Refining a minibinder against a Saccharopolyspora beta/gamma crystallin

The target is a beta/gamma crystallin from Saccharopolyspora, possibly a single domain of it: MALAKILKRASLSAMAVGVLASGAALGLTAPASAAGAGSLTVCSKGNYASYVEFPSRGGMTTTIVNAGECRDFNNLGSSNNVEQINVFGIQGPSTFWIQSGSFRASKGGNVHTYGSSADAWAMTPQV

The starting design is a 64-residue minibinder: MTVVEVLEEMANDPDYSEDEREPFRMIAEYAKKNGKDVDFKEEEPEDKGERRRALFAFLRKQQQ

Here is the predicted structure of the unmutated complex.
Amino acid sequence: MALAKILKRASLSAMAVGVLASGAALGLTAPASAAGAGSLTVCSKGNYASYVEFPSRGGMTTTIVNAGECRDFNNLGSSNNVEQINVFGIQGPSTFWIQSGSFRASKGGNVHTYGSSADAWAMTPQV
Amino acid sequence: MTVVEVLEEMANDPDYSEDEREPFRMIAEYAKKNGKDVDFKEEEPEDKGERRRALFAFLRKQQQ
Repeated sequence: MALAKILKRASLSAMAVGVLASGAALGLTAPASAAGAGSLTVCSKGNYASYVEFPSRGGMTTTIVNAGECRDFNNLGSSNNVEQINVFGIQGPSTFWIQSGSFRASKGGNVHTYGSSADAWAMTPQV
Repeated sequence: MTVVEVLEEMANDPDYSEDEREPFRMIAEYAKKNGKDVDFKEEEPEDKGERRRALFAFLRKQQQ
């Protein structure tokens, strides 16, 4: 278990920007206009609930977004700085790390989680 | 196989949910429209999750 977490973290340090040069294609799976500046939209599209942690904000998290739901989290500020976010899943009594990503509050963005707890993954904001 | 060919196979694989297949189609369309389709040397994956994880790791490295 510890080795798998370490491997996932090592993988994720390469994802400061989304897949392909115009990470905009990755953001198109969710309505970009719904997120907007100061906001993060989280959609749990896998069979598990999910939430997002902001480590540079003292470990602040979103509330839990149940499987099949989307929620908007507003009032995240207007900073132009890129900050790391961590995406977690919840299934039963267990929490598990899925992926890290980047977030720029002045732009806002979306997180979508997919799959099952055994094979979880996410699309994270374009910054 | 190329990145687009693999993504299109995954987008037609019923073992993925429709929510999962949608991003595969979008990435494939982007790569086709922008001339970003490249060869991907795929080792025989044991399951659909391993295939996706390997492809996405490759794509992340392409952006560095």

The site has two parts. In one, target strand residues Y114, W121 and M123 offer broad side chains, flanked by the charged target loop residues K45 and D119. The other is a largely nonpolar stretch that includes target V19, A25, L26 and L28. The binder meets both with its second and third helices. Below, target residues are labelled as such, and all others belong to the binder. Every structure and outcome is a computed prediction, and none has been confirmed by experiment.

Round 1 tries D19E/E20N in helix 2. D19 forms a salt bridge with target K45 and touches target Y114, while E20 lies against target Y114 and W121 and hydrogen bonds to the latter. Predicted affinity falls, and the starting design stays. The variant cannot be placed reliably on the target. Lengthening one acid and swapping the other for a shorter amide may disturb these polar contacts, but the two effects cannot be separated.

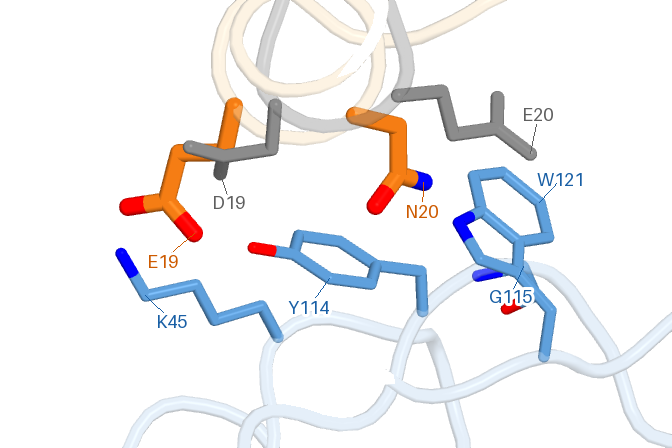
D19E/E20N, with old side chains in gray, new ones in orange, and target K45, Y114, G115 and W121 in blue. In every panel, a dashed line is a polar contact in that particular model; some don't hold up in repeat predictions, and the text doesn't count them.

Round 2 makes A31D/R53V/Q63E. A31 in helix 2 has no steady partner. In helix 3, R53 pairs with target D119, and Q63 hydrogen bonds to the backbone of target G18. The variant comes out far behind in the prediction and is dropped. Its placement is uncertain. Valine cannot form a salt bridge, and the two new acids may be poor neighbours for the nonpolar stretch.

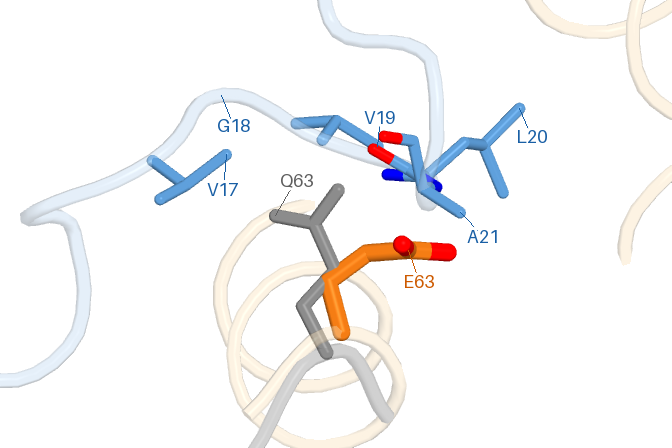
Q63E, laid onto the earlier design's pose, beside target residues V17 to A21.

Round 3 introduces E46K/K48P, in a loop and the early part of helix 3, where neither old residue steadily touches the target. Predicted affinity rises, and this becomes the running best. The new residues also lack steady contacts, but the binder shifts: M26 moves from target L28 to target P31, F56 reaches target L28, and L59 reaches target L26. The benefit is probably indirect. Proline can stiffen the start of a helix, though the charge reversal could also be responsible.

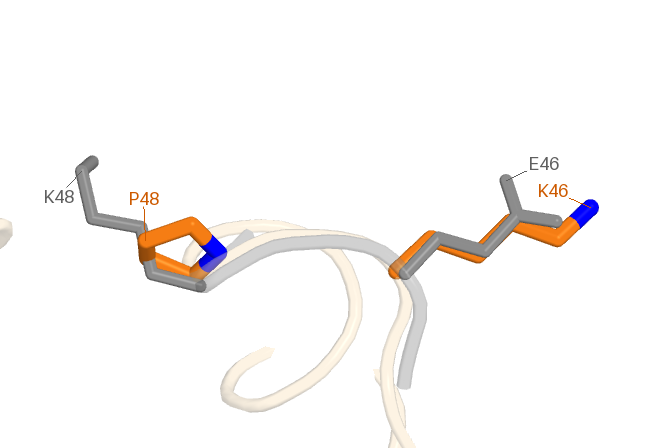
E46K/K48P, with the old binder laid onto the new pose and no target residue near enough to draw.

Round 4 tests M26I in helix 2, where methionine rests against target P31. The substitution is expected to reduce affinity and is not kept. Isoleucine still touches target P31, but L59 loses target L26. A stiffer, branched side chain may seat the helices less well.

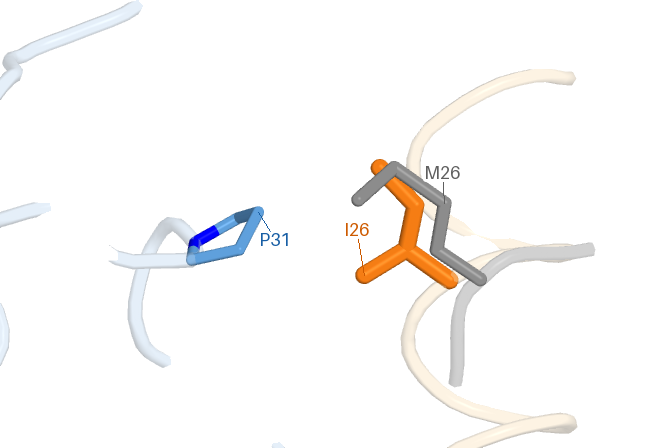
M26I beside target P31.

Round 5 combines Y30T/K36F/Q63V. Y30 in helix 2 covers target A25, L26 and G27, loop residue K36 touches target L26, and Q63 now hydrogen bonds to the backbone of target G23. The set is predicted to strengthen binding and joins the running best. In a shifted pose, T30 keeps the tyrosine's partners, F36 meets target L20 and L26, and V63 meets target S22 and L26. I27 gains target L28 as F56 loses it, and N34 hydrogen bonds to the backbone of target A25. A smaller residue at 30 may allow a closer approach, and the two nonpolar replacements suit a leucine-rich surface, but this round alone cannot assign credit.

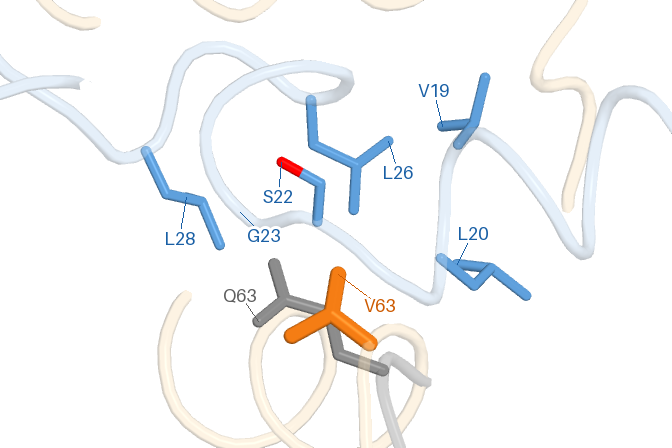
Q63V near target L20, S22, G23 and L26, with the old binder laid onto the new pose.

Round 6 tries T30Y/R53D. T30 sits against target A25, L26 and G27, and R53 forms its salt bridge with target D119. Predicted affinity falls steeply, so the running best stands. No dependable pose emerges. An aspartate at 53 would face another acid, making repulsion a plausible contributor.

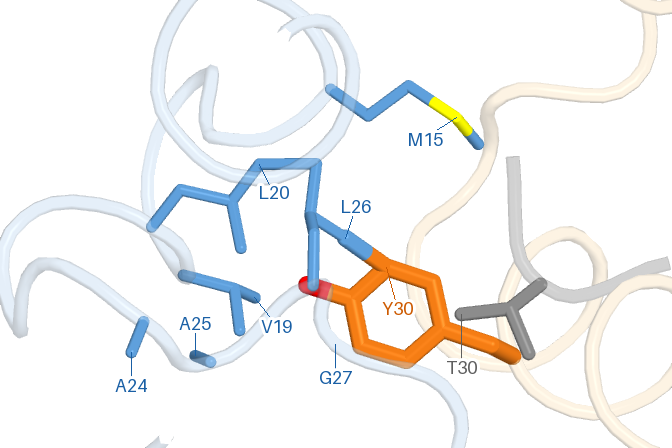
T30Y with nearby target residues, including A24, A25, L26 and G27.

Round 7 makes T30Y alone, replacing the same threonine against target A25, L26 and G27. It comes out behind in the prediction, and T30 stays. Tyrosine touches target L26 and G27, but the binder shifts. Although I27 gains target M123, N34 loses its hydrogen bond and F36 loses target L20. This suggests that the smaller threonine helps its neighbours reach the target. The loss is milder than in round 6, implying that R53D does harm of its own.

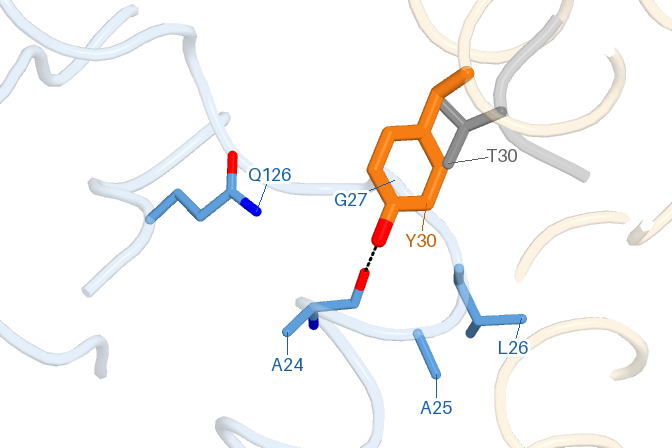
T30Y beside target A24, A25, L26, G27 and Q126.

Round 8 places L59F/R60F in helix 3. L59 contacts target L28, while R60 only grazes target L28 and Q99. The pair is predicted to weaken binding greatly and is discarded. F60 finds target A21, but F59 has no steady partner. As the binder shifts, T30 loses target L26 and G27, and N34 loses its hydrogen bond. The added rings may pull the binder out of register with the nonpolar stretch.

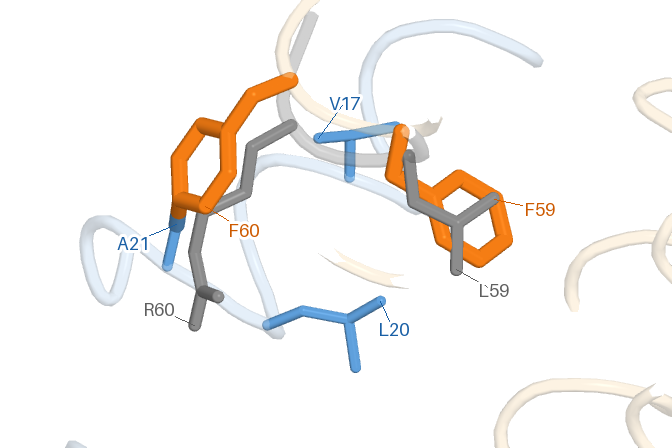
L59F/R60F near target V17, L20 and A21, with the old binder laid onto the new pose.

Round 9 tests P23A in helix 2, where proline touches target Y114, W121 and M123. The substitution is expected to enhance affinity and is carried forward. Alanine keeps only target Y114, while D19 regains its salt bridge with target K45. Proline lacks the backbone NH that a helix uses for hydrogen bonding, so alanine probably gives a more regular helix that presents its other residues better. A position can lose contacts and still improve the design.

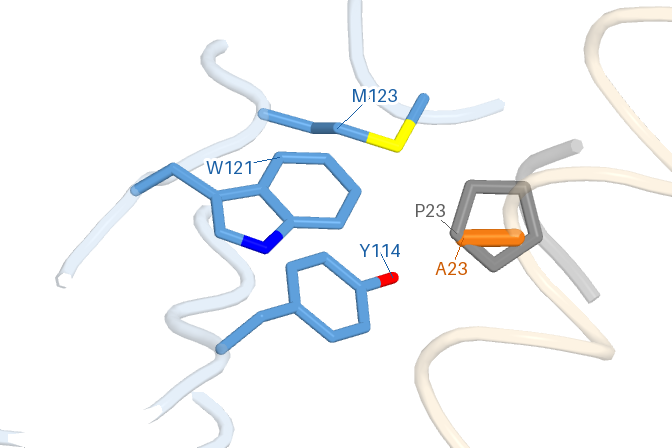
P23A beside target Y114, W121 and M123.

Round 10 makes F24W/R52E/R60K. F24 in helix 2 and R52 in helix 3 both lean on target W121, R52 also pairs with target D119, and R60 brushes target L28 and Q99. Predicted affinity falls sharply, and none is kept. The variant has no trustworthy placement. Turning a partner of target D119 into an acid is a likely cause, though the larger ring at 24 could also crowd the site.

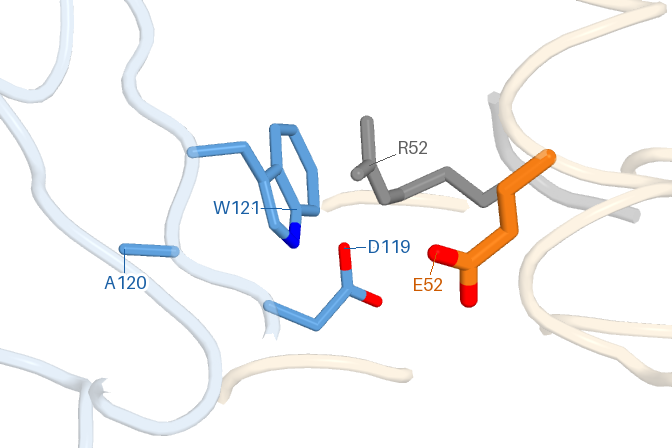
R52E, laid onto the earlier design's pose, beside target D119, A120 and W121.

Round 11 restores two starting residues with F36K/V63Q. In the running best, F36 touches target V19, A25 and L26, and V63 touches target L20 and L26. Predicted affinity is essentially unchanged, and F36 and V63 remain. K36 makes no steady contact, while Q63 still reaches target L26. These nonpolar contacts seem to add little. Together with round 7, this points to Y30T as the main contributor in round 5.

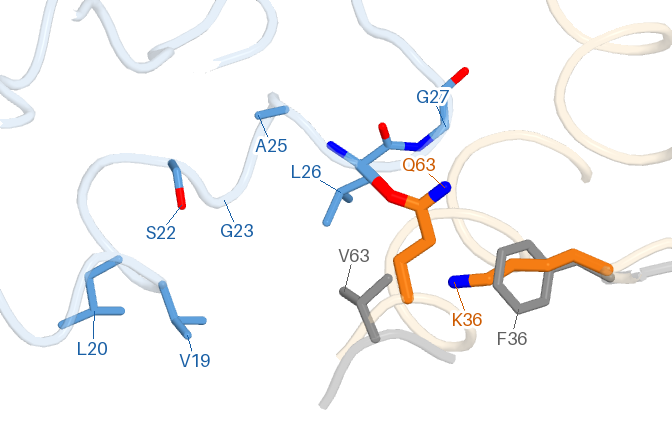
F36K/V63Q with target residues including V19, L20, A25 and L26.

Round 12 tries E20D, shortening the glutamate that lies against target Y114 and hydrogen bonds to target W121. The two designs come out level in the prediction, so E20 stays. Aspartate keeps the bond to target W121 and adds one to the backbone of target G115, while D19 loses its salt bridge. Gains and losses appear to cancel, and either acid serves here.

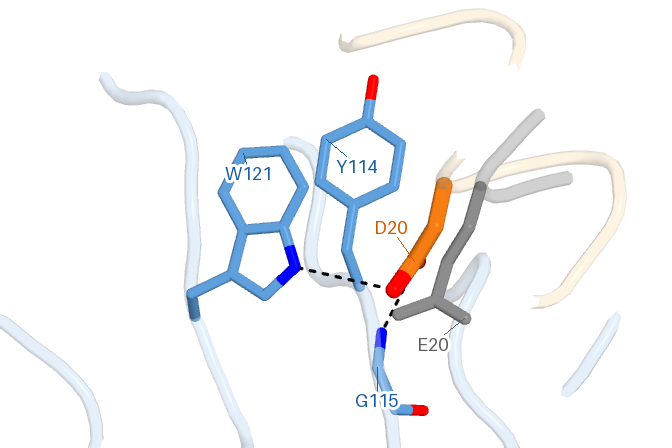
E20D beside target Y114, G115 and W121.

Round 13 alters helix 3 with R52V/R53K/Q62M. Both arginines pair with target D119, R52 also lies against target W121, and Q62 skims target L20. The set is expected to reduce affinity substantially and is set aside. The binder adopts a different pose, with V52 and K53 on target W121, K53 paired with target D119, and M62 lacking a steady partner. One lysine may be unable to hold the orientation that two arginines support.

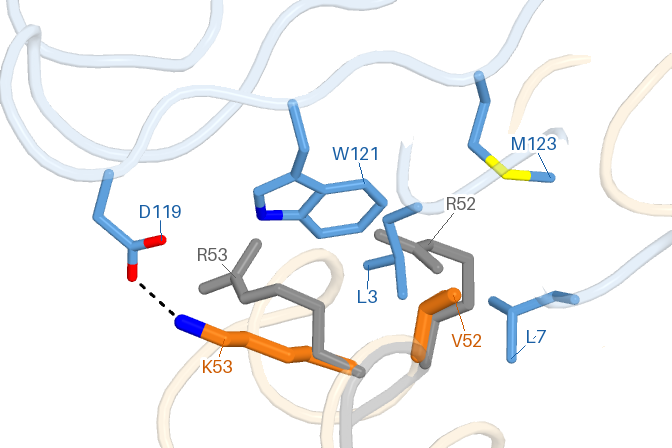
R52V/R53K near target D119, W121 and M123, with the old binder laid onto the new pose.

Round 14 combines F36I/L59M/Q62F. F36 contacts target V19, A25 and L26, L59 contacts target L28, and Q62 just reaches target L20. Predicted affinity holds about steady, leaving the running best in place. I36 keeps target A25 and L26, M59 spans target L26 and L28, and F62 makes only glancing contact. This edge seems to accept several nonpolar shapes, with flexible methionine a fair stand-in for leucine.

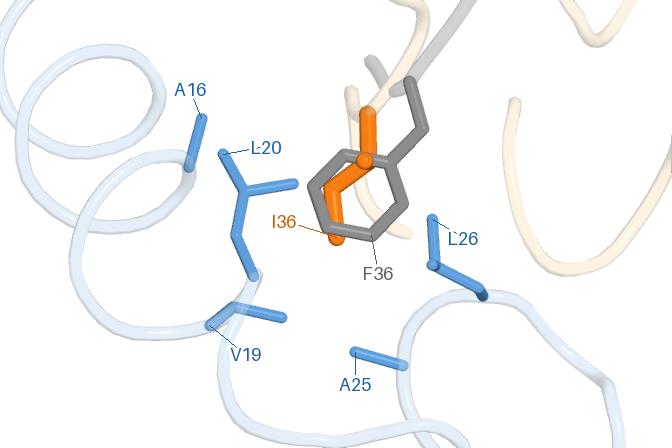
F36I beside target A16, V19, L20, A25 and L26.

Round 15 makes D19N/I27R/Q62Y. D19 pairs with target K45, I27 in helix 2 rests on target G27 and L28, and Q62 lightly touches target L20. The variant comes out far behind in the prediction and is dropped. N19 trades the salt bridge for a hydrogen bond to the backbone of target K45, R27 only grazes target M123, and Y62 has no steady contact. The pose shifts, taking L59 off target L28 and V63 off target L26. A long, charged residue at 27 probably suits this nonpolar patch poorly, and the lost salt bridge may add to the cost.

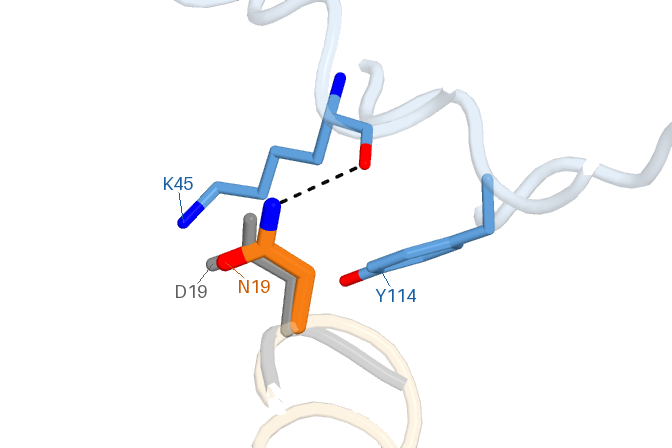
D19N beside target K45 and Y114.

Round 16 tests M26E/A31I in helix 2. M26 touches target P31, and A31 is just within reach of target L26. There is no clear change in predicted affinity, and neither is adopted. E26 leaves target P31, while I31 settles against target L26 and V63 loses that contact. Either the changes offset each other or neither position contributes much.

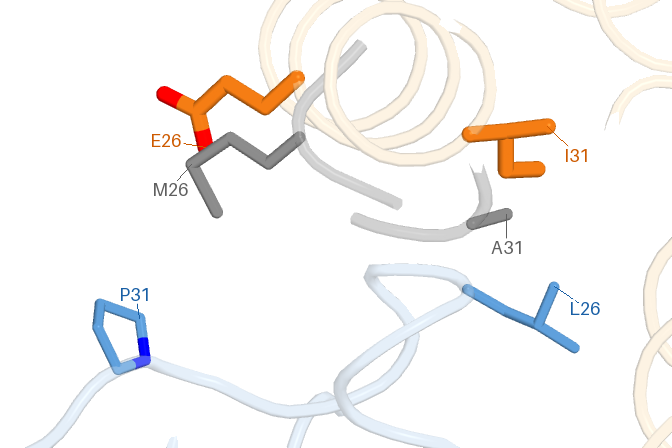
M26E/A31I beside target L26 and P31.

Round 17 tries F24L/R52K. Both old residues contact target W121, and R52 forms a salt bridge with target D119. The pair is predicted to weaken binding markedly, so both are rejected. K52 keeps both partners and adds a hydrogen bond to the backbone of target D119, but L24 no longer holds target W121. The missing aromatic contact is the more visible explanation, although lysine also lacks arginine's flat guanidinium group, which lies well against a ring.

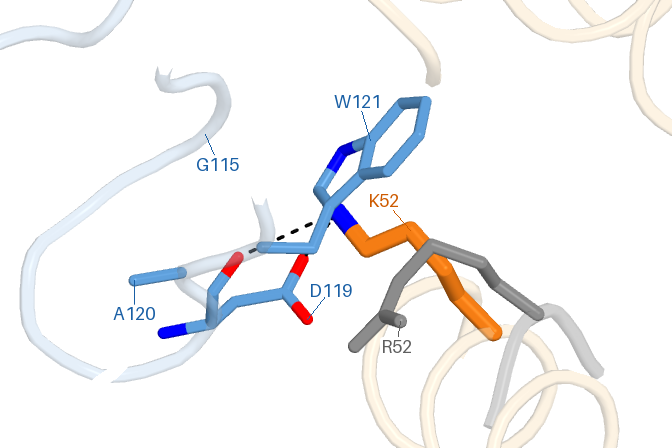
R52K beside target G115, D119, A120 and W121.

Round 18 makes F24E/L59Q, replacing residues that touch target W121 and target L28, respectively. Predicted affinity falls a long way, and the running best is retained. The variant finds no reliable pose. Both substitutions put polar groups where nonpolar surfaces meet, which probably costs packing and may also unsettle the binder's fold.

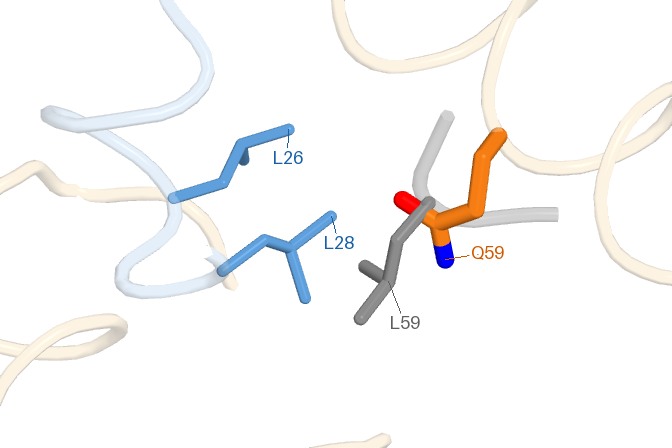
L59Q, laid onto the earlier design's pose, beside target L26 and L28.

Round 19 combines F24M/I27V/F56K. F24 touches target W121, I27 touches target G27 and L28, and F56 in helix 3 bridges target L28 and W121. The set is expected to reduce affinity severely and is not kept. The placement is too uncertain to show new contacts. Removing two rings, trimming I27 and adding a charge likely strips the nonpolar centre of the interface.

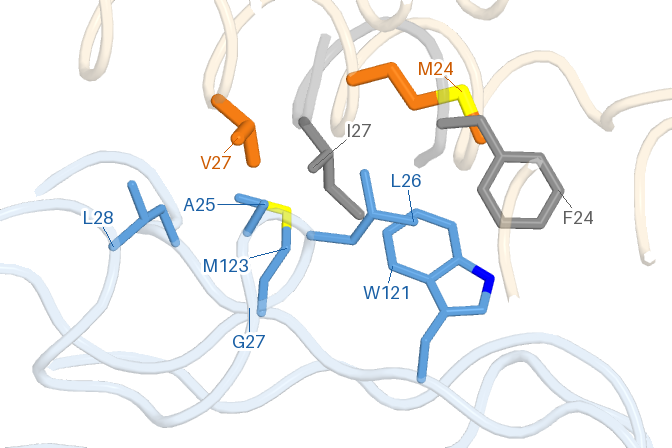
F24M/I27V with target A25, L26, G27, L28, W121 and M123.

The overall best is the design from round 9, which carries P23A/Y30T/K36F/E46K/K48P/Q63V and comes out far ahead of the start in the prediction.

Its sequence is: MTVVEVLEEMANDPDYSEDEREAFRMIAETAKKNGFDVDFKEEEPKDPGERRRALFAFLRKQVQ

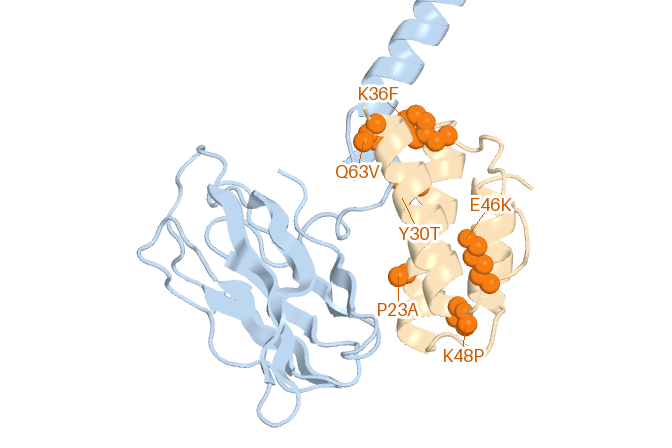
The final complex, with the target in pale blue, the binder in pale orange, and side chains that differ from the start as orange spheres.

The predictions favor a binder that surrounds target W121 with phenylalanines at 24 and 56, an arginine at 52 and a hydrogen-bonding acid at 20. They also favor matching the flanking charges, with R52 and R53 facing target D119 and D19 facing target K45. Over target G27 and L28, they favor medium-sized nonpolar residues, with isoleucine at 27 and leucine or methionine at 59. Most of this evidence comes from combined substitutions, so it supports the group more firmly than any one member.

Single substitutions favor alanine over proline at 23, methionine over isoleucine at 26, and threonine over tyrosine at 30. The K46/P48 pair appears to help from outside the interface, and positions 36, 62 and 63 allow some variety. The changes to avoid, according to the predictions, are replacing F24 or either of R52 and R53, setting an acid opposite target D119, adding paired rings at 59 and 60, and putting charged or polar side chains at 27, 56 or 59.